# Seminar: Redesigning a Minibinder Against a WYL Domain-Containing Protein

Our target is a WYL domain-containing protein from Arcobacteraceae, and the sequence shown may be one domain of it. Our binder is a 63-residue minibinder.

Target sequence: MKDLIIAAIDNKNVVEFTYKNDLRVVEPFVIGVTSTGKIALRAYQVGGNSSDSNTIGWKLFTLDKMNNLRVTIDNFTGVREHYNPNDSALNPIYARV

Starting binder sequence: QSRVVRVYRRGDILILEIEAESDREAVRLSNEYKRKYRREGRKPDFIFVLDSSGRLKLIILVR

Backbone model:
């Protein structure tokens, strides 16, 4: 899964997956390792559902909870307000926009 | 071992479906097919699908 998401970041492809039983449509920006040693994706959610109060916006997804990944042909600009390319939640960073 | 499962057309688009053995192999194949079709003056696009069972499909769309 990691290498597919790295490719999606490099190519700026929109990705889809199930996370905690909700479909997520996201713009993938940063992939790296959390302080607890989990691989995680910082992404801007543009569609689907979320259990939190804000469906659209910045989210952090752990790869171990992601299922049914689809890297689509849809492109995104790589420009989003409040994007932090030096995301302090992730060290090391494997790939970023 | 990755293998082509299906090859067909929808309109002017050539579609190849490949079962990939791994994420790394799917990415490697996508780059290989990208170079091939771009040398032919064509425009390839790629979809990766990883299902809940861990089966990985690479779908190549070529205009």
């Amino acid at each position: 899964m990691k290498d597919l998401i790295i490719a999606a970041i490099d190519n700026k492809n929109v990705v889809e997956f199930t996370y905690k039983n909700d479909l997520r449509v996201v713009e993938p920006f940063v992939i790296g390792v959390t302080s607890t040693g989990k691989i995680a994706l910082r992404a801007y959610q543009v569609g689907g559902n979320s259990s939190d109060s804000n469906t659209i916006g910045w989210k952090l997804f752990t790869l171990d909870k992601m299922n049914n990944l689809r890297v689509t042909i849809d492109n995104f600009t790589g420009v989003r307000e409040h994007y932090n390319p030096n995301d302090s939640a992730l060290n090391p960073i494997y790939a970023r926009v | 071992q990755s293998r082509v499962v299906r090859v067909y057309r929808r309109g002017d688009i050539l579609i190849l479906e490949i079962e990939a053995e791994s994420d790394r192999e799917a990415v490697r194949l996508s780059n290989e097919y990208k170079r091939k079709y771009r040398r032919e003056g064509r425009k390839p696009d790629f979809i990766f699908v990883l299902d809940s069972s861990g089966r990985l499909k690479l779908i190549i769309l070529v205009r």

The site combines two pieces of the target. One is the N-terminal stretch, with M1 leading into a helix that carries K2, D3, L4 and A7. The other is the loop from N68 to I73, which includes L69, R70, V71 and T72. So the surface is mostly greasy, with charge at K2, D3 and R70.

The starting binder meets it with helix 1 and strand 3, plus a little help from strand 4. On the helix, the side chain of D23 hydrogen-bonds to the target's M1 backbone and touches L4, while V27 rests against A7. Along strand 3, D45 and I47 reach I73, I47 and V49 lie against R70, F48 covers L4 and V71, and L50 covers M1 and L4. F48 and L50 also pair backbone to backbone with V71 and L69. The backbone of S52 bonds to N68, and L56 on strand 4 touches L4.

Everything that follows, structures and outcomes alike, is computed; no experiment has yet tested any of it. The starting design is our first current lead.

## Round 1: D to M at position 23

The first replacement is D to M at position 23, on helix 1 of the binder. It underperforms the current lead in silico by a wide margin, so D23 stays.

In the lead, D23 uses its side chain to hydrogen-bond to the target's M1 backbone, and it also touches L4. With M23 the model offers no placement we can trust, so the new contacts can't be read. A likely reason is polarity: methionine is greasy and uncharged, and cannot replace the acid's hydrogen bond.

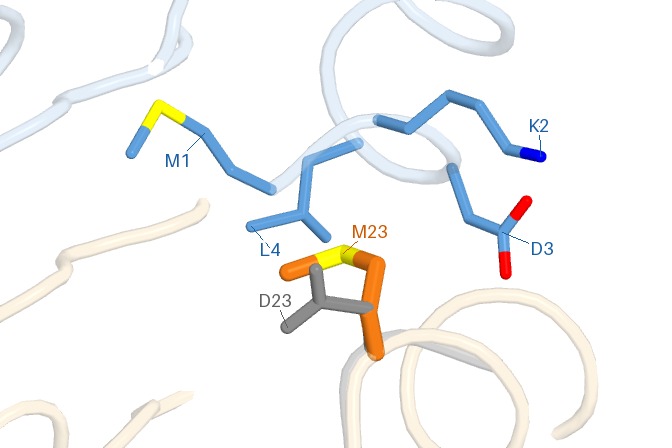
Close-up of D23M laid onto the earlier design's pose, with the old side chain gray, the new one orange and target residues M1, K2, D3 and L4 blue. Here and below, any dashes link polar atoms that lie close in one sampled model; the text goes by what most predictions agree on, which may be fewer bonds.

## Round 2: four replacements, K34S, I47W, F48W and L50I

Here we change K to S at position 34 on helix 1, and on strand 3 I to W at 47, F to W at 48 and L to I at 50. Predicted affinity falls sharply, and the lead is unchanged.

Before the change, I47 sits on R70 and I73, F48 on L4 and V71, and L50 on M1 and L4; K34 only grazes N11. The variant has no reliable modelled pose. Two bulky tryptophans side by side may crowd a strand that already fits closely, but with four edits together we can't say which one does the harm.

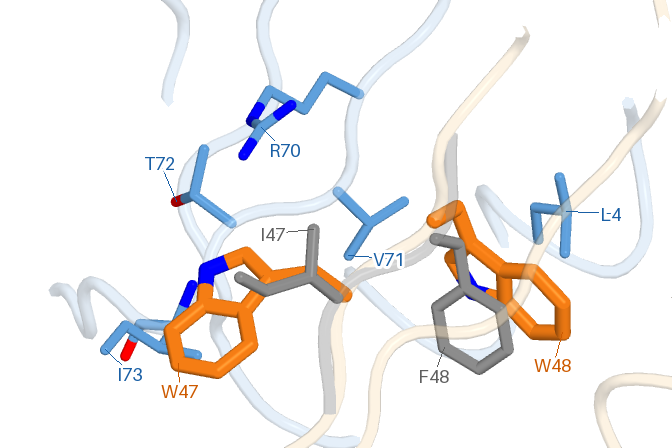
Close-up of I47W and F48W laid onto the earlier design's pose, with target residues L4, R70, V71, T72 and I73.

## Round 3: I to T at position 13

This replacement puts T in place of I at position 13, on strand 2 of the binder. It outperforms the current lead in silico, so T13 is carried forward.

Neither the old isoleucine nor the new threonine makes a steady contact with the target. The interface therefore doesn't explain the gain. An effect within the binder itself is possible, but nothing here shows one.

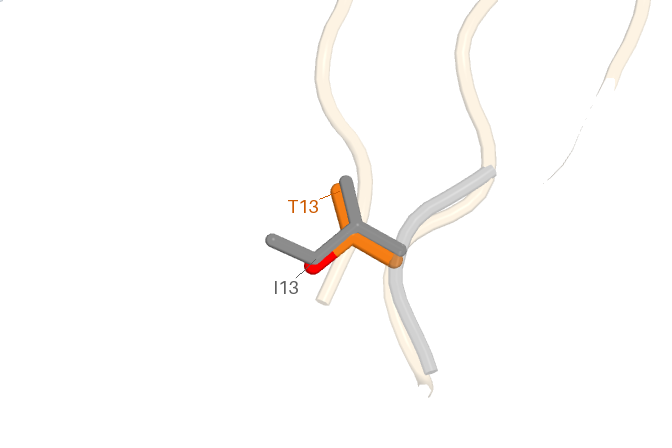
Close-up of I13T, where no target residue is close enough to be drawn.

## Round 4: D45T with F48I

Two strand 3 positions change together: D to T at 45 and F to I at 48. Predicted affinity drops a long way, and both original residues stay.

D45 lies against I73 in the lead. F48 covers L4 and V71 while its backbone pairs with V71. The model can't settle the variant with any confidence. Isoleucine is smaller than phenylalanine and has no aromatic ring, so it may cover that greasy patch less well, though the change at 45 could be just as responsible.

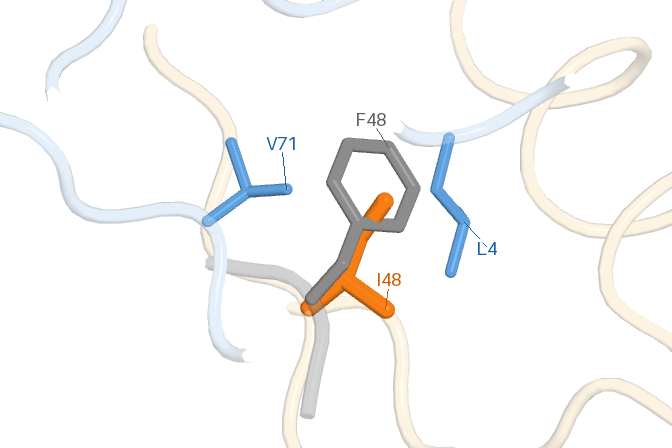
Close-up of F48I, with target residues L4 and V71.

## Round 5: D23E with V49E

Now D becomes E at position 23 on helix 1, and V becomes E at position 49 on strand 3. The pair outperforms the current lead in silico, and both replacements are carried forward.

E23 keeps the hydrogen bond to M1's backbone and adds bonds to the backbones of K2, D3 and L4. It does so despite sitting near D3, which carries the same negative charge. At 49, valine merely lies against R70, whereas glutamate also forms a salt bridge with it. Opposite charges attract, so E49 plausibly helps, but the two edits arrive together and the gain can't be divided between them.

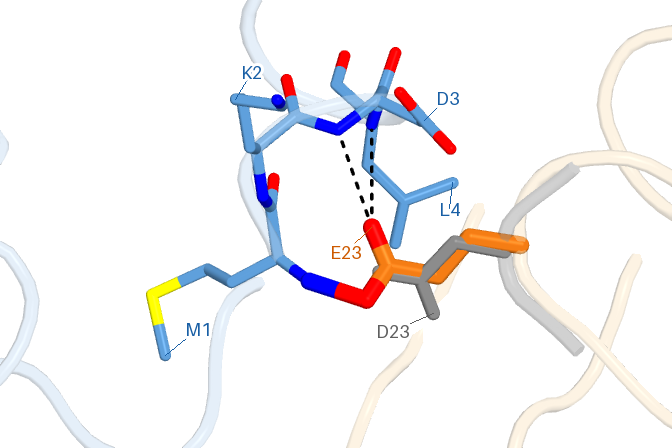
Close-up of D23E, with target residues M1, K2, D3 and L4.

## Round 6: four replacements, R24Y, K34Y, I47T and L56N

This round changes R to Y at 24 and K to Y at 34 on helix 1, I to T at 47 on strand 3, and L to N at 56 on strand 4. The predicted affinity decreases greatly, and none of the four is kept.

In the lead, R24 forms a salt bridge with the target's D3, I47 covers R70 and I73, L56 touches L4, and K34 hardly meets N11. The variant yields no dependable pose. Y24 has no positive charge to offer D3, and T47 and N56 are more polar than what they replace. Any of these could hurt, and the round doesn't separate them.

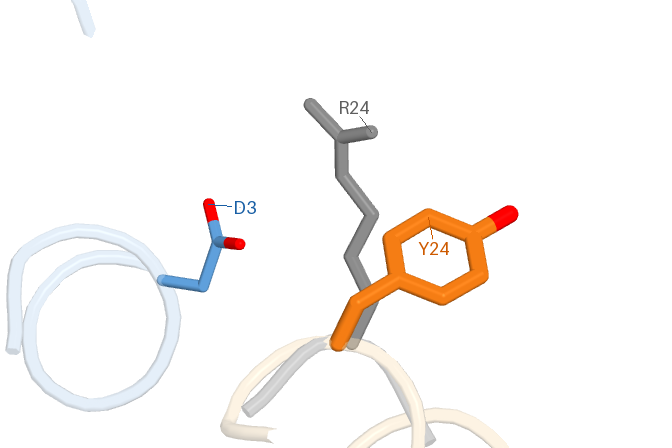
Close-up of R24Y laid onto the earlier design's pose, with target residue D3.

## Round 7: D to K at position 45

A single replacement turns D into K at position 45, near the start of strand 3. It underperforms by a large margin in silico, so D45 remains.

Yet the contact looks much the same: aspartate lies against I73, and so does lysine. The edit swaps a negative charge for a positive one, but the listed contacts don't show why that should cost so much.

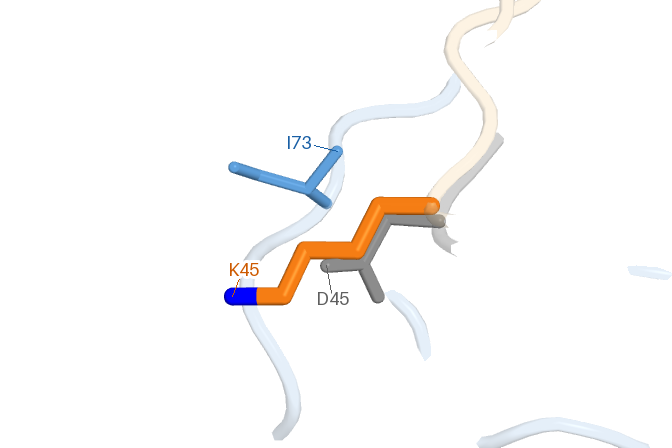
Close-up of D45K, with target residue I73.

## Round 8: L to A at position 56

On strand 4, L becomes A at position 56. Predicted affinity falls heavily, and L56 stays.

Leucine touches the target's L4, while alanine has no steady contact. Alanine's small side chain probably can't fill the same space. The neighbors shift too: V27 now reaches L4 and L50 reaches L69, but the backbone hydrogen bond from S52 to N68 disappears. The new greasy contacts evidently don't make up the difference in the prediction.

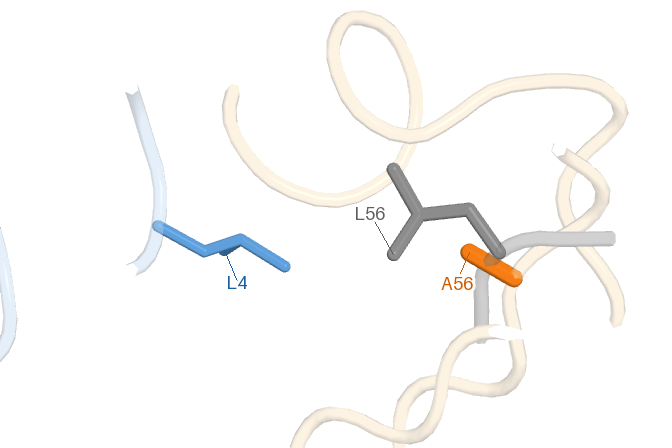
Close-up of L56A, with target residue L4.

## Round 9: E to T at position 23

Back on helix 1, E becomes T at position 23. The variant does far worse than the current lead in silico, and E23 is retained.

E23's side chain bonds to the backbones of M1, K2, D3 and L4. Threonine is polar, but it is shorter and carries no charge, and its modelled pose is too uncertain to read. The inference is that polarity alone isn't enough here; the acid's length or charge seems to matter.

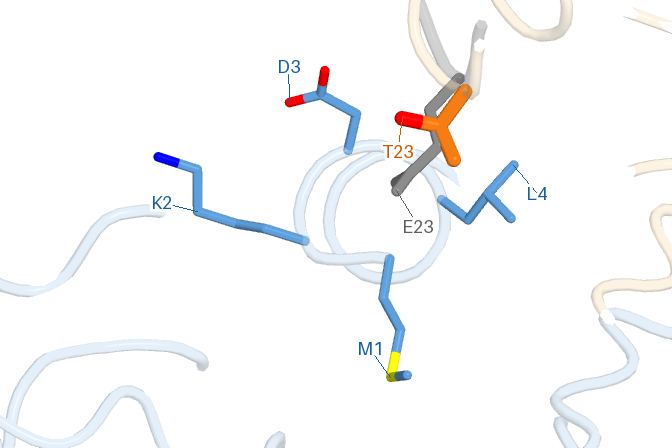
Close-up of E23T, with target residues M1, K2, D3 and L4.

## Round 10: F46Q with I47P

Two neighbors on strand 3 change: F to Q at 46 and I to P at 47. The predicted affinity drops steeply, and the lead holds.

F46 only brushes V71, T72 and I73, while I47 has firmer contact with R70 and I73. No confident arrangement emerges for the variant. Proline fits poorly within a strand, so P47 is a plausible culprit, but Q46 changes at the same time.

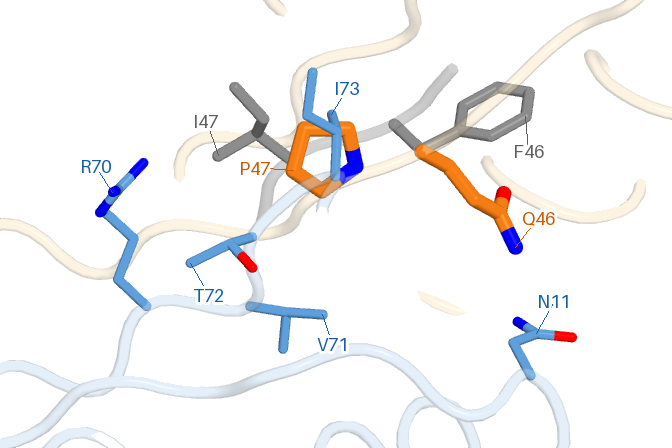
Close-up of F46Q and I47P, with target residues N11, R70, V71, T72 and I73.

## Round 11: T to V at position 13

We return to strand 2, where the T carried forward earlier becomes V at position 13. Predicted affinity is essentially unchanged, and the lead keeps T13.

Neither residue has a steady contact with the target. Valine is close to threonine in size but lacks its hydroxyl, so that polar group is probably not essential here.

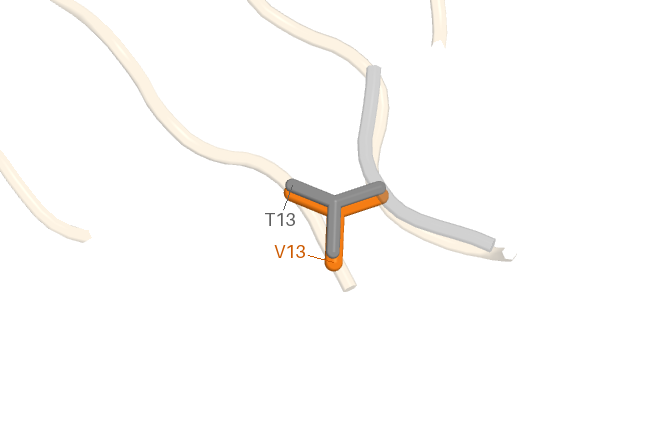
Close-up of T13V, where no target residue is close enough to be drawn.

## Round 12: E to L at position 23

Position 23 on helix 1 now goes from E to L. This replacement underperforms badly in silico, and E23 stays.

Leucine might seem suited to the nearby L4, but it can't make the side-chain hydrogen bonds that glutamate makes to the backbones of M1, K2, D3 and L4. The model finds no firm pose for it. As with methionine, grease appears to be a poor substitute for the acid.

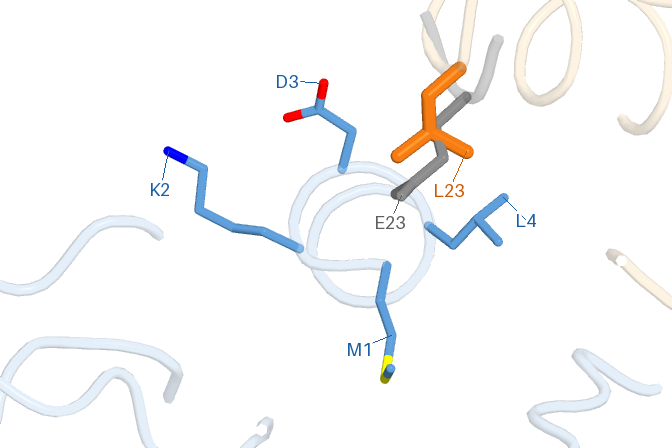
Close-up of E23L, with target residues M1, K2, D3 and L4.

## Round 13: four replacements, S2A, K34R, K43R and S52P

The edits are S to A at 2, K to R at 34, K to R at 43, and S to P at 52. Positions 2, 43 and 52 are in loops; 34 is on helix 1. Together they lower predicted affinity by a large amount, and the lead is unchanged.

Positions 2 and 43 have no steady contact before or after, and position 34 grazes N11 either way. The visible change is at 52: serine's backbone hydrogen bond to N68 is gone, and proline's side chain rests against N68 instead. That makes S52P the natural suspect, not a proven cause.

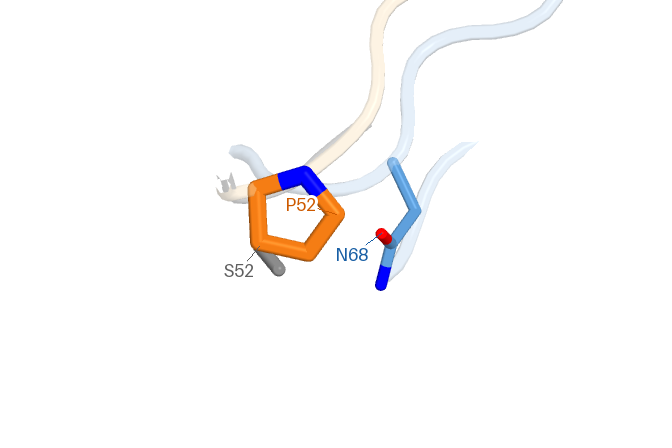
Close-up of S52P, with target residue N68.

## Round 14: E23I with F46I

E becomes I at position 23 on helix 1, and F becomes I at position 46 on strand 3. The pair falls far behind the lead in silico, and neither edit is kept.

I23 gives up the acid that bonds to the M1–L4 backbone, and I46 replaces an aromatic ring that lightly touches V71, T72 and I73. The variant's pose can't be trusted. Losing the acid fits the earlier single replacements at 23, though F46I may contribute.

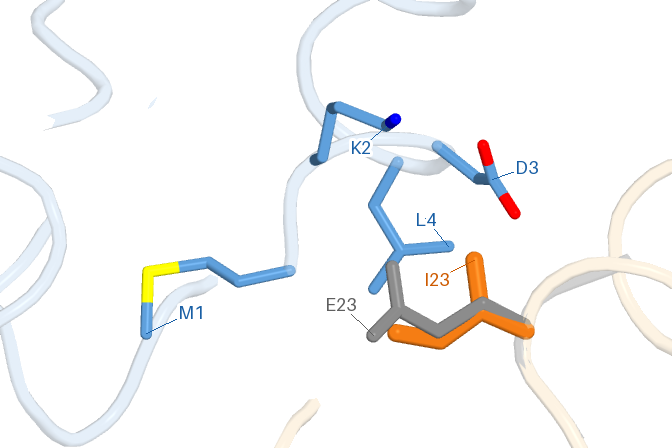
Close-up of E23I laid onto the earlier design's pose, with target residues M1, K2, D3 and L4.

## Round 15: V to L at position 27

One helix turn along from E23, V becomes L at position 27. Predicted affinity rises, and L27 is carried forward.

Valine lies against A7; leucine shifts its contact to D3 and L4. The larger greasy side chain probably covers L4 better. One thing is lost: E23 no longer bonds to K2's backbone, a cost the prediction appears to tolerate.

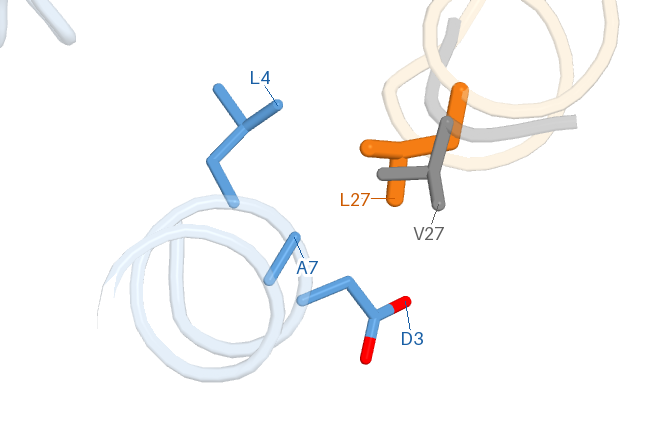
Close-up of V27L, with target residues D3, L4 and A7.

## Round 16: four replacements, D12S, L27V, S30A and S53D

This round takes L back to V at position 27 and S to A at 30, both on helix 1, along with D to S at 12 and S to D at 53 in loops. The set is far weaker than the lead in silico, and L27 stays.

V27 only skims D3, L4 and A7, where leucine had solid contact with D3 and L4. The other three positions don't steadily touch the target. E23 regains its bond to K2, and L56 settles on L4, yet the result is still poor. The smaller side chain at 27 is a likely contributor, but not an isolated one.

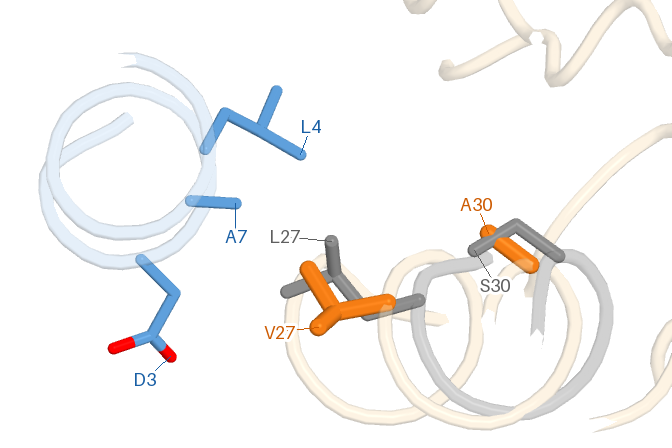
Close-up of L27V and S30A, with target residues D3, L4 and A7.

## Round 17: L27W with S52A

L becomes W at position 27 on helix 1, and S becomes A at 52 in the loop after strand 3. Predicted affinity plunges, and both originals remain.

L27 covers D3 and L4, and the backbone of S52 bonds to N68. The variant has no pose firm enough to interpret. Tryptophan is much larger than leucine and may not fit beside the target helix, but S52A clouds the reading.

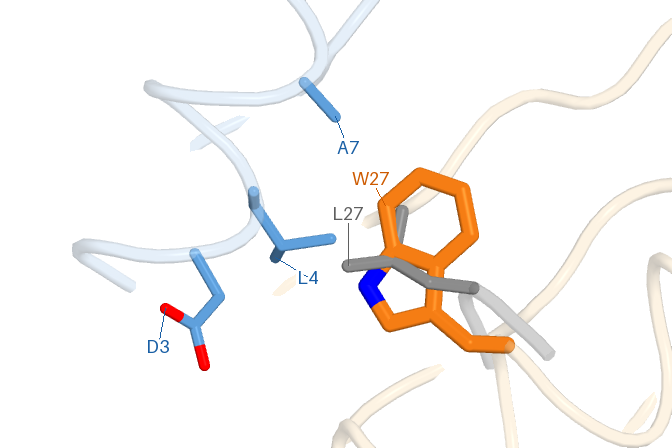
Close-up of L27W, with target residues D3, L4 and A7.

## Round 18: L to F at position 56

On strand 4, L becomes F at position 56. It underperforms the current lead in silico, plainly but less drastically than many earlier variants, so L56 stays.

In this lead, leucine only lightly meets L4. Phenylalanine makes a fuller contact, yet the prediction worsens. The larger ring may cause strain elsewhere, but the contacts don't show it.

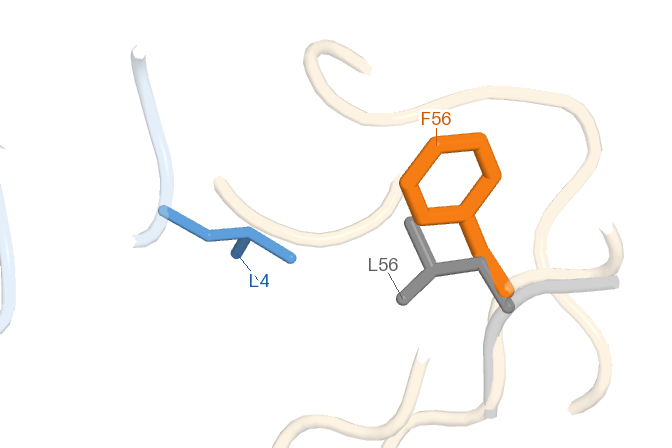
Close-up of L56F, with target residue L4.

## Round 19: four replacements, R42Y, D45K, D51Q and L56V

The edits are R to Y at 42 in a loop, D to K at 45 and D to Q at 51 on strand 3, and L to V at 56 on strand 4. Together they outperform the current lead in silico, and all four are carried forward.

K45 rests against I73 just as D45 did, and V56 still lightly meets L4. Position 42 has no steady contact, and Q51 loses a faint one with N68. L50 gains contact with L69, while S52's backbone bond to N68 goes. These mixed changes don't explain the gain. Since D45K failed alone in an earlier lead, its effect seems to depend on the surrounding sequence.

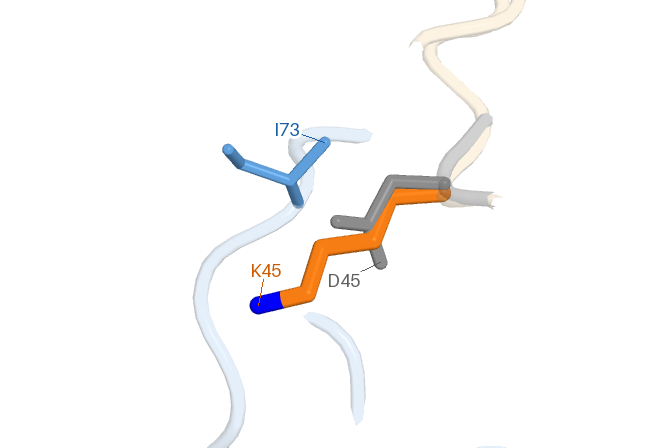
Close-up of D45K, with target residue I73.

## The final design

The last lead is the best of the run, and its predicted affinity is far higher than the starting design's. It carries I13T, D23E, V27L, R42Y, D45K, V49E, D51Q and L56V, with a confidently modelled interface.

Final binder sequence: QSRVVRVYRRGDTLILEIEAESEREALRLSNEYKRKYRREGYKPKFIFELQSSGRVKLIILVR

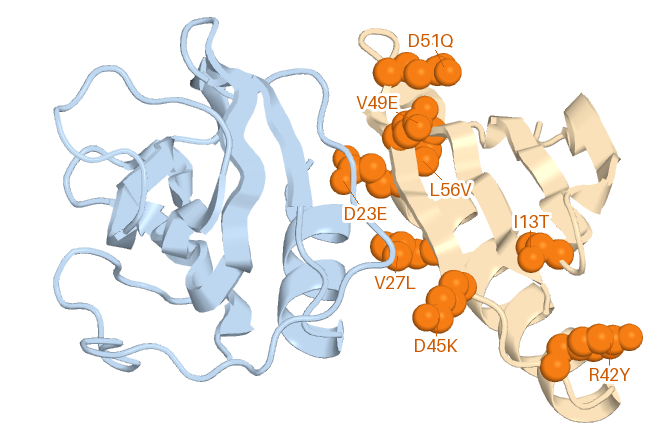
The whole final complex, with the target pale blue, the binder pale orange and the side chains that differ from the start as orange spheres.

## What this target wants from a binder

The predictions favor an acid at binder position 23, facing the backbone at the start of the target's helix. M, T and L each fail there alone, and I fails alongside another edit. Glutamate is in the final design, but its advantage over aspartate was never isolated from V49E.

At position 27, they favor a mid-sized greasy residue. Leucine beats valine in a direct comparison, and tryptophan fails in company with S52A.

Strand 3 carries the other half of the interface. I47 covers R70 and I73, F48 covers L4 and V71, and L50 reaches M1 and L69, with F48 and L50 also pairing through their backbones. Keeping these greasy residues is the cautious choice: every replacement tried at them does badly, though always in combination. Glutamate at 49 suits the positive charge of R70, with its share of the gain still unproven.

Position 56 wants moderation. Alanine and phenylalanine both lose to leucine, while valine succeeds only as part of a set. Position 45 accepts lysine in the final design but not in an earlier one, so charge there should be judged in context. The S52 bond to N68 looks helpful at first, yet the final design does without it.

What to avoid, then, is losing the acid at 23, shrinking position 56 to alanine, and making several changes to strand 3 at once. And position 13 reminds us that a residue with no steady target contact can still shift the prediction.